Scientist: What kind of surface does this minibinder cover on the MurR/RpiR family transcriptional regulator from Pediococcus pentosaceus?

The target is: MKNILFTLSNDFEKFSRSEQKVARFMIDYPREVIQMNAEEISDRTQVSPATVVRLAKKICKSGLPGLKIQVASEIKVDDSLYTEVNPSDDLDVMKHKLEFRISHAIGQTNQILLKNDVKKATDIVEQALDEYIANFEEIYGISLDPIQRKKFAYWLAITLERSQITLLNIKSAKKQIINNDPNFDLMWQWNKKGELTLNQDELYFLYQVIYVFGIIDGNPNYENSYALAHQKNQTHAYQAVMNLALVIKKTFNFQLGTTDLELMFNFIAFHERSTFFMEILTCFSTVPT

The starting binder is: MSKRVKSLISFIAFLAKNAKTKKQRELVKFLKELLLRILRENFGYSESGLRFVEREFERRIRR

Backbone model:
């Protein structure tokens, strides 16, 4: 009845430290949770099975079994919403579909205001976005082409508007991957220089956007750093690309060397884009008033 | 067409130019079909967009 994943995120700070470990796991791995019993969750979270049962009962009257049924229902609804949003190269189509999904996730009180404010703010925000984008180019030491610039401006505008209304809770597994990229520090420097005041989860979100949607494409230092972060974490995307590289090596009898790291990046980023909307739309929660 | 898609097309075309055995040509065919399927299903490419990608493969193989 109530959205369990939202409740876990919204009430997170109210839980005990042990309950927070369980809540974090449920938020980050809902597809695994629905297939696990209390003992299995206890083993993964390093808390007692009693803690798992207690949190589940606190959130869902029927306990863990009811919680799992409700989470499964929530995942199914979220998948349906995500499958209608295809990551297109066409910026106008992507913008339209993303505006629709964001408006749905934000709620109803600001929907008309957000749409009208986005149009009016687009003229003002495009001028302010030019300064933010110039700061980004300066800090990253790169030059965005017109398509990359439009994509970044669009995602940044959405982030600035949405962050005032909804809270992102980026999954811990994703943060771990990004933390292994030392170039993530440049997102913090950019945030500070422009005085954007974005919180940590928004910076993790924008980091993914700049790689997944090709905003950083053609810049080997950043592409290689991204691929290395996936390697260090032995991500499913990295492993899939390595298996493909091995098949290519055996079939053509040549070795992919360091000069092929751009290829590794492109395949990893290509894989990540295919799942981006499904993953990120489960991270939204209501901003506390 | 994005720089990432252009890079993937270039790599697969490179493999196609160097394919001498049946197994190598079969792998190239698989990679091309995989890319086109992902572009259609996940990236929303139209049939005209996919035909443009196929023409780009042919152009790069002839170089």
């Amino acid at each position: 009845m109530k959205n369990i994943l939202f409740t876990l995120s919204n009430d997170f700070e109210k839980f005990s430290r042990s309950e927070q470990k369980v809540a974090r796991f449920m938020i980050d791995y809902p597809r695994e949770v629905i297939q696990m019993n209390a003992e299995e969750i206890s083993d993964r979270t390093q808390v007692s099975p009693a803690t798992v049962v207690r949190l589940a009962k606190k959130i869902c009257k029927s306990g863990l079994p009811g919680l799992k049924i409700q989470v499964a229902s929530e995942i199914k609804v979220d998948d349906s919403l995500y499958t209608e949003v295809n990551p297109s190269d066409d910026l106008d189509v992507m913008k339209h579909k993303l505006e629709f999904r964001i408006s749905h996730a934000i709620g109803q009180t600001n929907q008309i205001l957000l749409k009208n404010d986005v149009k009016k703010a687009t003229d003002i925000v495009e001028q302010a976005l030019d300064e933010y984008i110039a700061n980004f180019e300066e800090i990253y030491g790169i030059s965005l082409d017109p398509i990359q610039r439009k994509k970044f401006a669009y995602w940044l505008a959405i982030t600035l508007e949405r962050s005032q209304i909804t809270l992102l809770n980026i999954k811990s597994a994703k943060k771990q991957i990004i933390n292994n990229d030392p170039n993530f520090d440049l997102m913090w420097q950019w945030n500070k220089k422009g005085e954007l005041t974005l919180n940590q989860d928004e910076l993790y979100f924008l980091y993914q956007v700049i790689y997944v949607f090709g905003i950083i494409d053609g810049n080997p230092n950043y592409e290689n750093s991204y691929a290395l972060a996936h390697q260090k974490n032995q991500t499913h995307a990295y492993q899939a690309v390595m298996n493909l590289a091995l098949v290519i090596k055996k079939t053509f009898n040549f070795q992919l060397g360091t000069t092929d790291l751009e290829l590794m990046f492109n395949f990893i980023a290509f894989h990540e884009r295919s799942t981006f909307f499904m993953e990120i739309l489960t991270c939204f929660s209501t901003v506390p008033t | 067409m994005s720089k990432r898609v252009k890079s993937l097309i270039s790599f697969i075309a490179f493999l196609a130019k160097n394919a001498k055995t049946k197994k190598q040509r079969e792998l190239v065919k698989f990679l091309k079909e995989l890319l086109l399927r992902i572009l259609r299903e996940n990236f929303g490419y139209s049939e005209s967009g996919l035909r443009f990608v196929e023409r780009e493969f042919e152009r790069r193989i002839r170089r």

Colleague: A largely hydrophobic one with a polar edge. All structures and outcomes here are computed, so experiments might tell a different story. Binder positions run from 1 to 63, and residues above 200 belong to the target.

The binder's first two helices cover a patch around I248 and F252 and another around F267 and F270. At the edge, R4 forms a salt bridge with D217 and hydrogen-bonds to the backbone of Y211 and V212. Each variant is made from and compared with the reference, the best design so far.

Scientist: What does S2T+L15I+L39Y do?

Colleague: Predicted binding is much weaker, and no reliable pose emerges. S2 and L39 have no stable target contacts, whereas L15 in helix 1 rests against I248, F252 and F254. Isoleucine branches closer to the backbone and may fit poorly there, though any of the three mutations could be responsible.

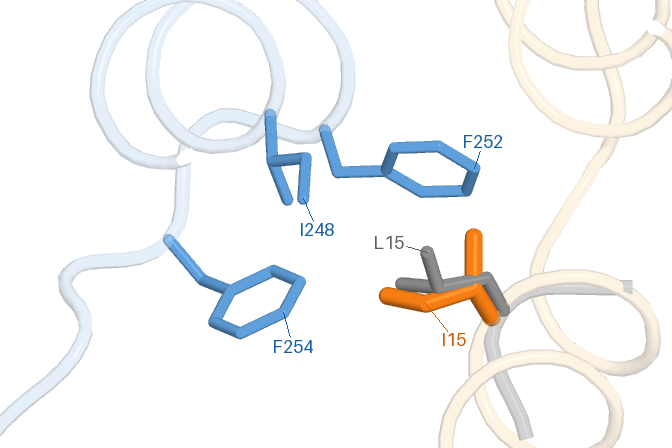
L15I overlaid on the reference pose, with the old side chain gray, the new one orange, and target residues I248, F252 and F254 blue. Dashes in these pictures mark polar contacts in a single prediction; the text counts only contacts that most of the models share.

Scientist: How about K6L+N18K+F43Y?

Colleague: This is predicted to be advantageous and becomes the reference. In helix 1, N18 only grazes F252, while K18 packs against it, perhaps through its longer hydrocarbon stem. Y43 keeps the phenylalanine's contacts with F270 and R273, and position 6 still has no steady partner. As the pose shifts, N42 gains a hydrogen bond to the S274 backbone, while K3 and R4 lose some packing. No single mutation can take the credit.

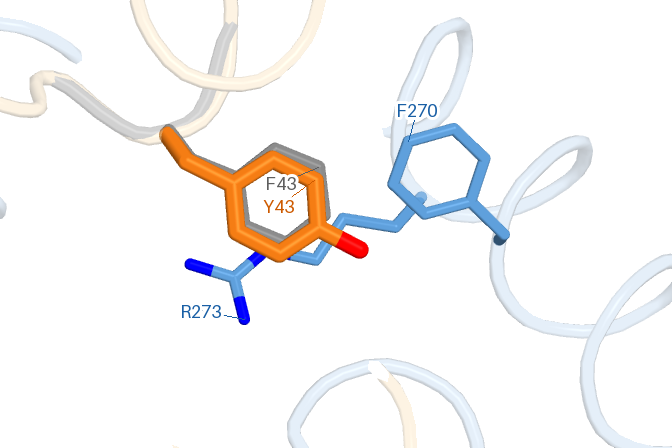
F43Y beside target F270 and R273, with the old binder overlaid on the new pose.

Scientist: And R4Q+S48T?

Colleague: Predicted binding is weaker. Glutamine, shorter and neutral, loses R4's salt bridge and backbone hydrogen bonds, and the S7 hydrogen bond to N266 also goes. Position 48 in helix 3 has no stable target contact, so losing arginine is the likelier cause.

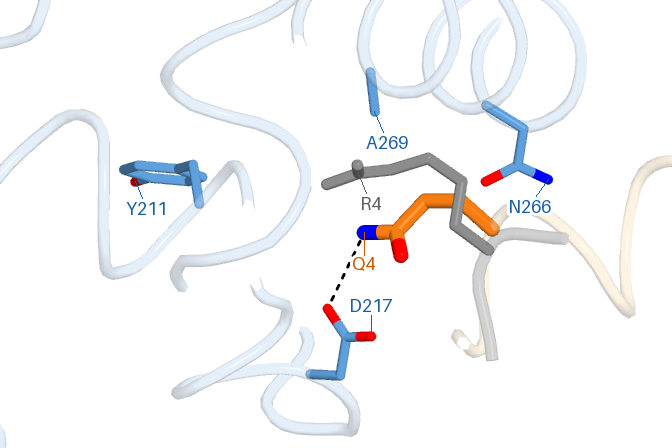
R4Q near target Y211, D217, N266 and A269, with the old binder overlaid on the new pose.

Scientist: What happens with L31V+L35M+I38W in helix 2?

Colleague: The combination is predicted to be damaging. W38 reaches H271 as well as F270, but V31 and M35 merely brush L244 and F270, respectively, where the leucines pack. The binder shifts, separating F11 from L256 and breaking N42's hydrogen bond. The larger ring apparently cannot make up for looser packing elsewhere.

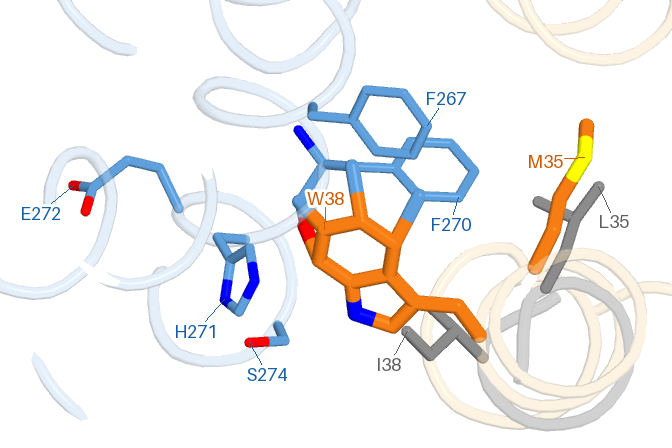
I38W and L35M with target F267, F270, H271, E272 and S274.

Scientist: What about F11W+Q24Y+N42L?

Colleague: Predicted binding is far weaker, with no dependable pose to inspect. In the reference, F11 sits among I248, L256, L263 and F267, while Q24 and N42 hydrogen-bond to the backbone of T251 and S274. Tryptophan may crowd its site, tyrosine may not reproduce glutamine's geometry, and a leucine side chain cannot hydrogen-bond.

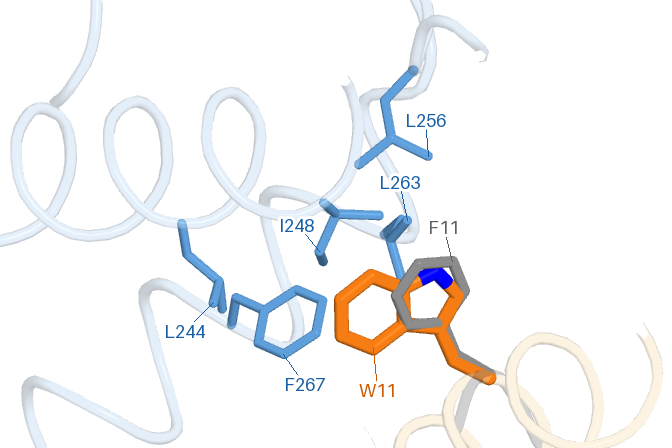
F11W overlaid on the reference pose, among target L244, I248, L256, L263 and F267.

Scientist: How does L34W+N42H fare?

Colleague: Predicted binding is stronger, and both helix 2 mutations carry forward. L34 has no steady partner, but W34 reaches F267 and F270, plausibly covering more aromatic surface. H42 stays against S274, and the hydrogen bond to that residue gives way to one between H42's backbone and R273. Either change could contribute.

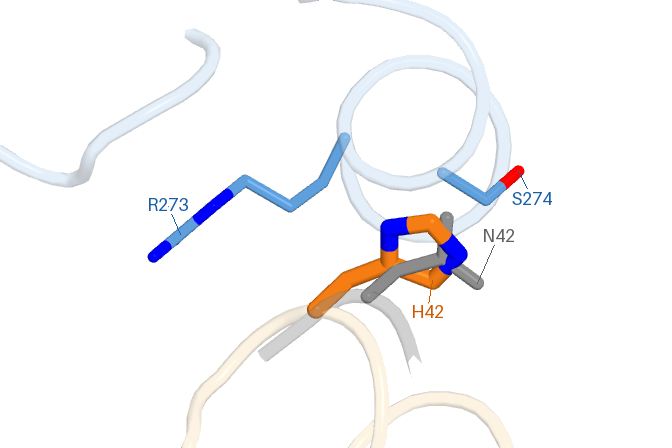
N42H beside target R273 and S274.

Scientist: And F11V+I38L+L39M?

Colleague: That set is predicted to be severely damaging. V11 only skims L256 and L263, suggesting that valine is too short for the hollow F11 occupies. L38 keeps contact with F270, but M39 lacks the F270 contact that L39 makes in this reference. The shifted pose also takes L8 off N266 and L31 off L244.

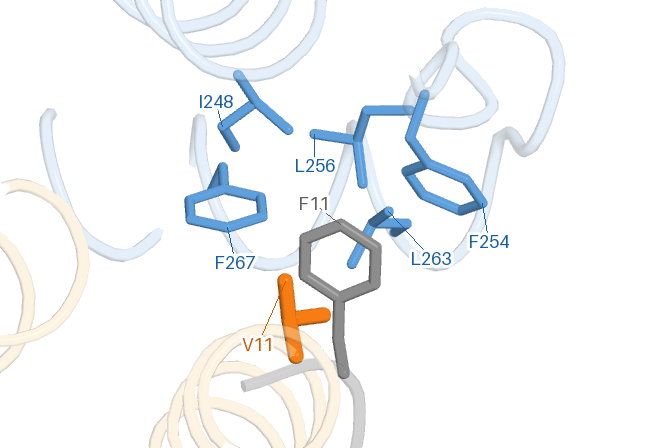
F11V among target I248, F254, L256, L263 and F267.

Scientist: What comes of F11L+L8I+I38N?

Colleague: Predicted binding is stronger, making this the reference. L11 retains L256 and F267 from phenylalanine's wider set of partners, I8 keeps F267 and F270 but leaves N266, and N38 still lies against F270. The binder moves so that K3 hydrogen-bonds to N266, S7 packs against N266 and V5 meets F270, although W34 leaves F267. Since the mutated residues gain no partners, the benefit may come from this repositioning.

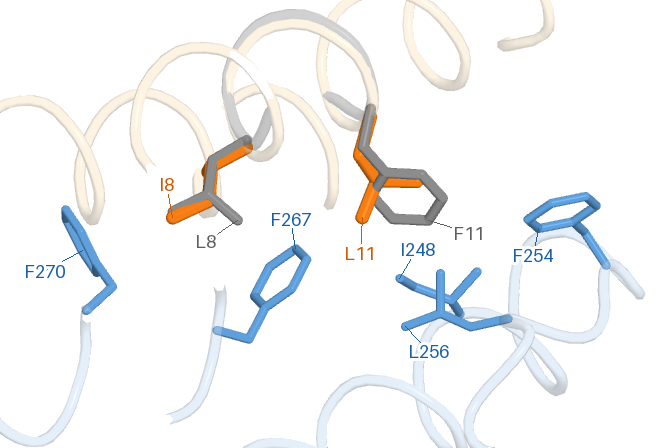
F11L and L8I near target L256, F267 and F270, with the old binder overlaid on the new pose.

Scientist: What does N38F+F52L do?

Colleague: It is predicted to be damaging. Position 38 touches F270 either way, and position 52 in helix 3 stays off the interface, so their own contacts explain little. The effect may be indirect: the pose shifts, K3 loses a salt bridge with E223 and its bond to N266, and V5 leaves F270.

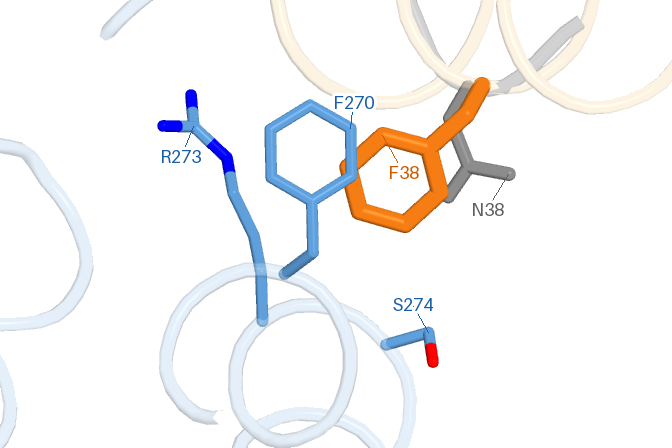
N38F near target F270, R273 and S274, with the old binder overlaid on the new pose.

Scientist: How about S7Y+I8L+L27F?

Colleague: Predicted binding is much weaker. Y7 adds contacts with E262 and L263, but position 8 loses F267, and position 27 in helix 2 loses T251. Elsewhere K3 loses its bond to N266, L11 leaves F267 and A19 leaves F252. The two new rings may push the binder out of a close fit.

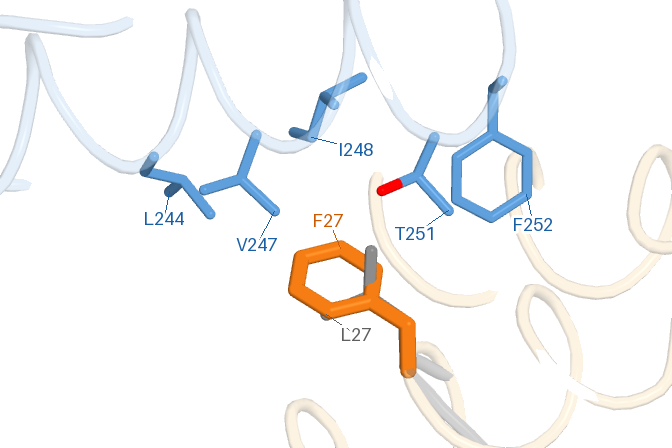
L27F near target V247, I248, T251 and F252, with the old binder overlaid on the new pose.

Scientist: And L15Y+L27F?

Colleague: This pair is predicted to be highly damaging. F27 keeps leucine's partners, V247, I248, T251 and F252, while Y15 adds F254 to I248 and F252. L11 and W34 also gain packing, yet K3 loses its bonds to E223 and N266, and V5 loses F270. Both variants containing L27F fare badly, which suggests that leucine suits this site better, though neither isolates the mutation.

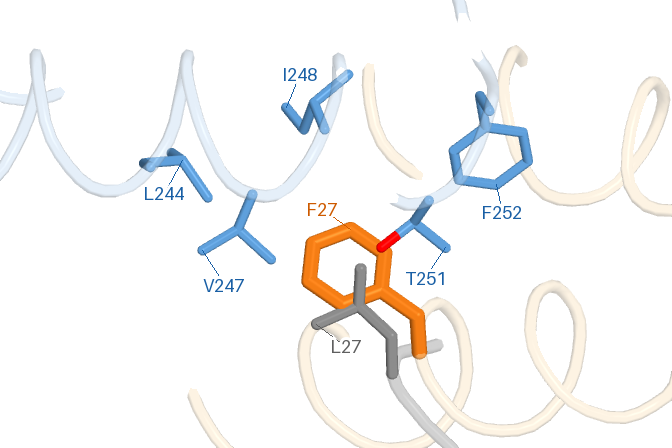
L27F with target L244, V247, I248, T251 and F252.

Scientist: What happens with V5F+A19W+S48T?

Colleague: Predicted binding is far weaker, and the binder cannot be placed with confidence. In the reference, V5 touches F270, and A19, in the loop after helix 1, touches F252. Large rings may not fit where these small residues sit. S48 has no steady target contact to lose.

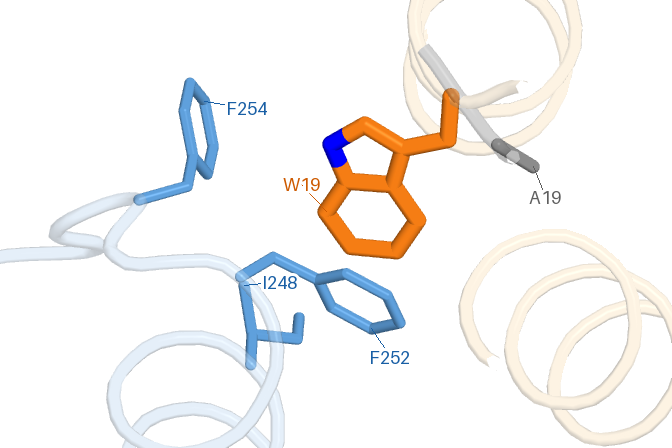
A19W beside target I248, F252 and F254.

Scientist: How does L11I+V28T+L31R fare?

Colleague: It is predicted to be very damaging, again without a trustworthy pose. L11 normally meets L256 and F267, V28 meets F252, and L31 meets L244. Putting a hydroxyl and a charge against hydrophobic partners is probably costly, and isoleucine's different branching may add to the problem.

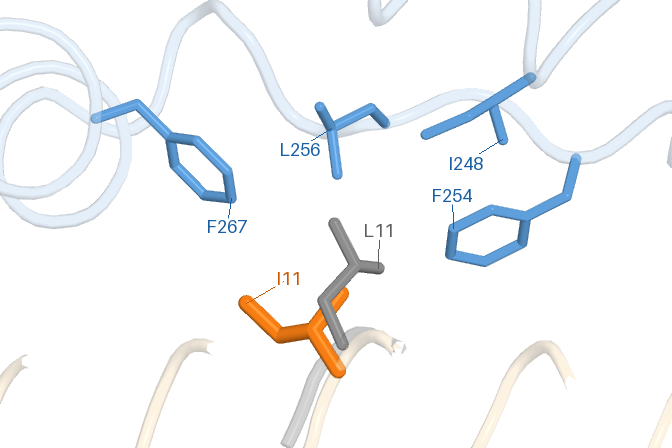
L11I overlaid on the reference pose, with target I248, F254, L256 and F267.

Scientist: What about K3L+R4Q+Y43N?

Colleague: Here predicted binding is much weaker. The salt bridges from K3 to E223 and R4 to D217 disappear, along with hydrogen bonds to N266 and V212, although Q4 still bonds to the Y211 backbone. N43 gains a hydrogen bond to R273 but gives up F270. Lost charge pairing and lost aromatic packing may both matter.

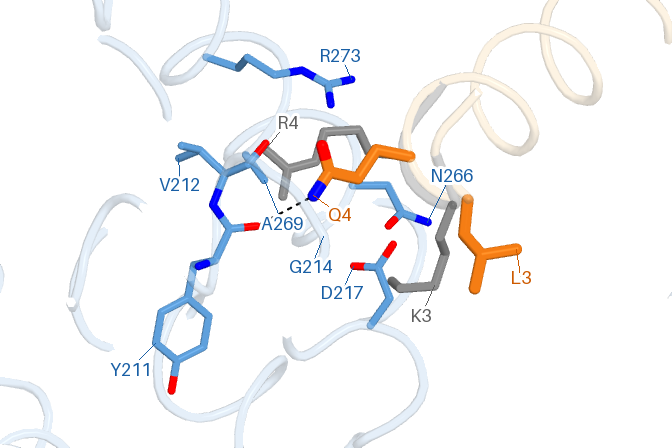
R4Q and K3L near target Y211, V212, D217 and N266, with the old binder overlaid on the new pose.

Scientist: And K3E+R4A+Y45M?

Colleague: The variant is predicted to be damaging. E3 makes backbone-mediated hydrogen bonds with D217 and G218, but replaces K3's salt bridge with a negative charge near D217, E223 and E262, where repulsion is likely. Of arginine's contacts, A4 keeps only the packing against N266. Loop position 45 has no stable partner before or after.

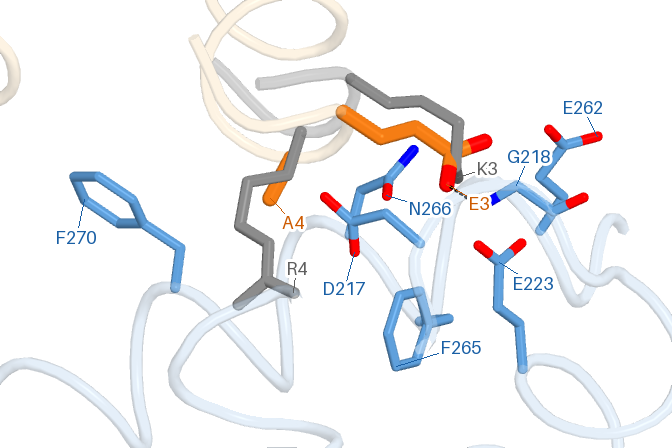
K3E and R4A with target D217, G218, E223, E262 and N266.

Scientist: Which design is best overall?

Colleague: The one carrying K6L+L8I+F11L+N18K+L34W+I38N+N42H+F43Y. Its predicted binding is much stronger than the starting binder's, and its interface is modelled with confidence.

Its sequence is: MSKRVLSIISLIAFLAKKAKTKKQRELVKFLKEWLLRNLREHYGYSESGLRFVEREFERRIRR

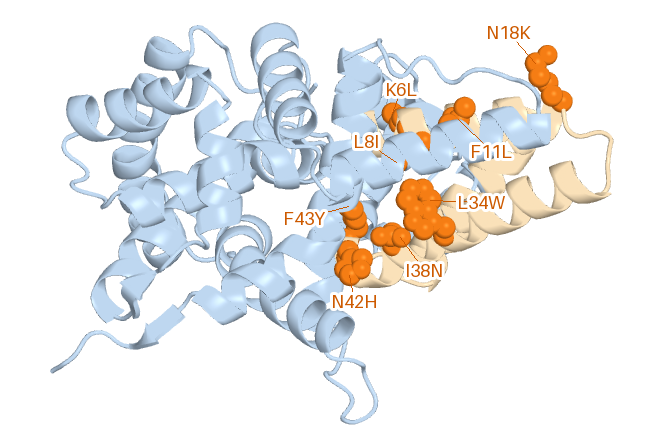
The whole final complex, with the target pale blue, the binder pale orange, and side chains that differ from the start as orange spheres.

Scientist: So what does this target want from a binder?

Colleague: The predictions favor positive residues at the start of helix 1, with K3 pairing with E223 and R4 engaging D217 and the nearby backbone. They favor aliphatic side chains at 8, 11, 15, 27, 28 and 31 across the hydrophobic face, with A19 and K18 against F252 and Q24 bonding to the T251 backbone. F270 is surrounded by V5, I8, W34, L35, N38, L39 and Y43, while H42 meets R273 and S274.

Because the mutations come in groups, the warnings are tentative. The predictions argue against removing the positive charges at 3 and 4, shrinking 11 to valine, making 28 and 31 polar, or putting large rings at 5, 7, 15, 19, 27 or 38. Added bulk seems most useful where it reaches the target from a position with little or no contact, as at 18 and 34.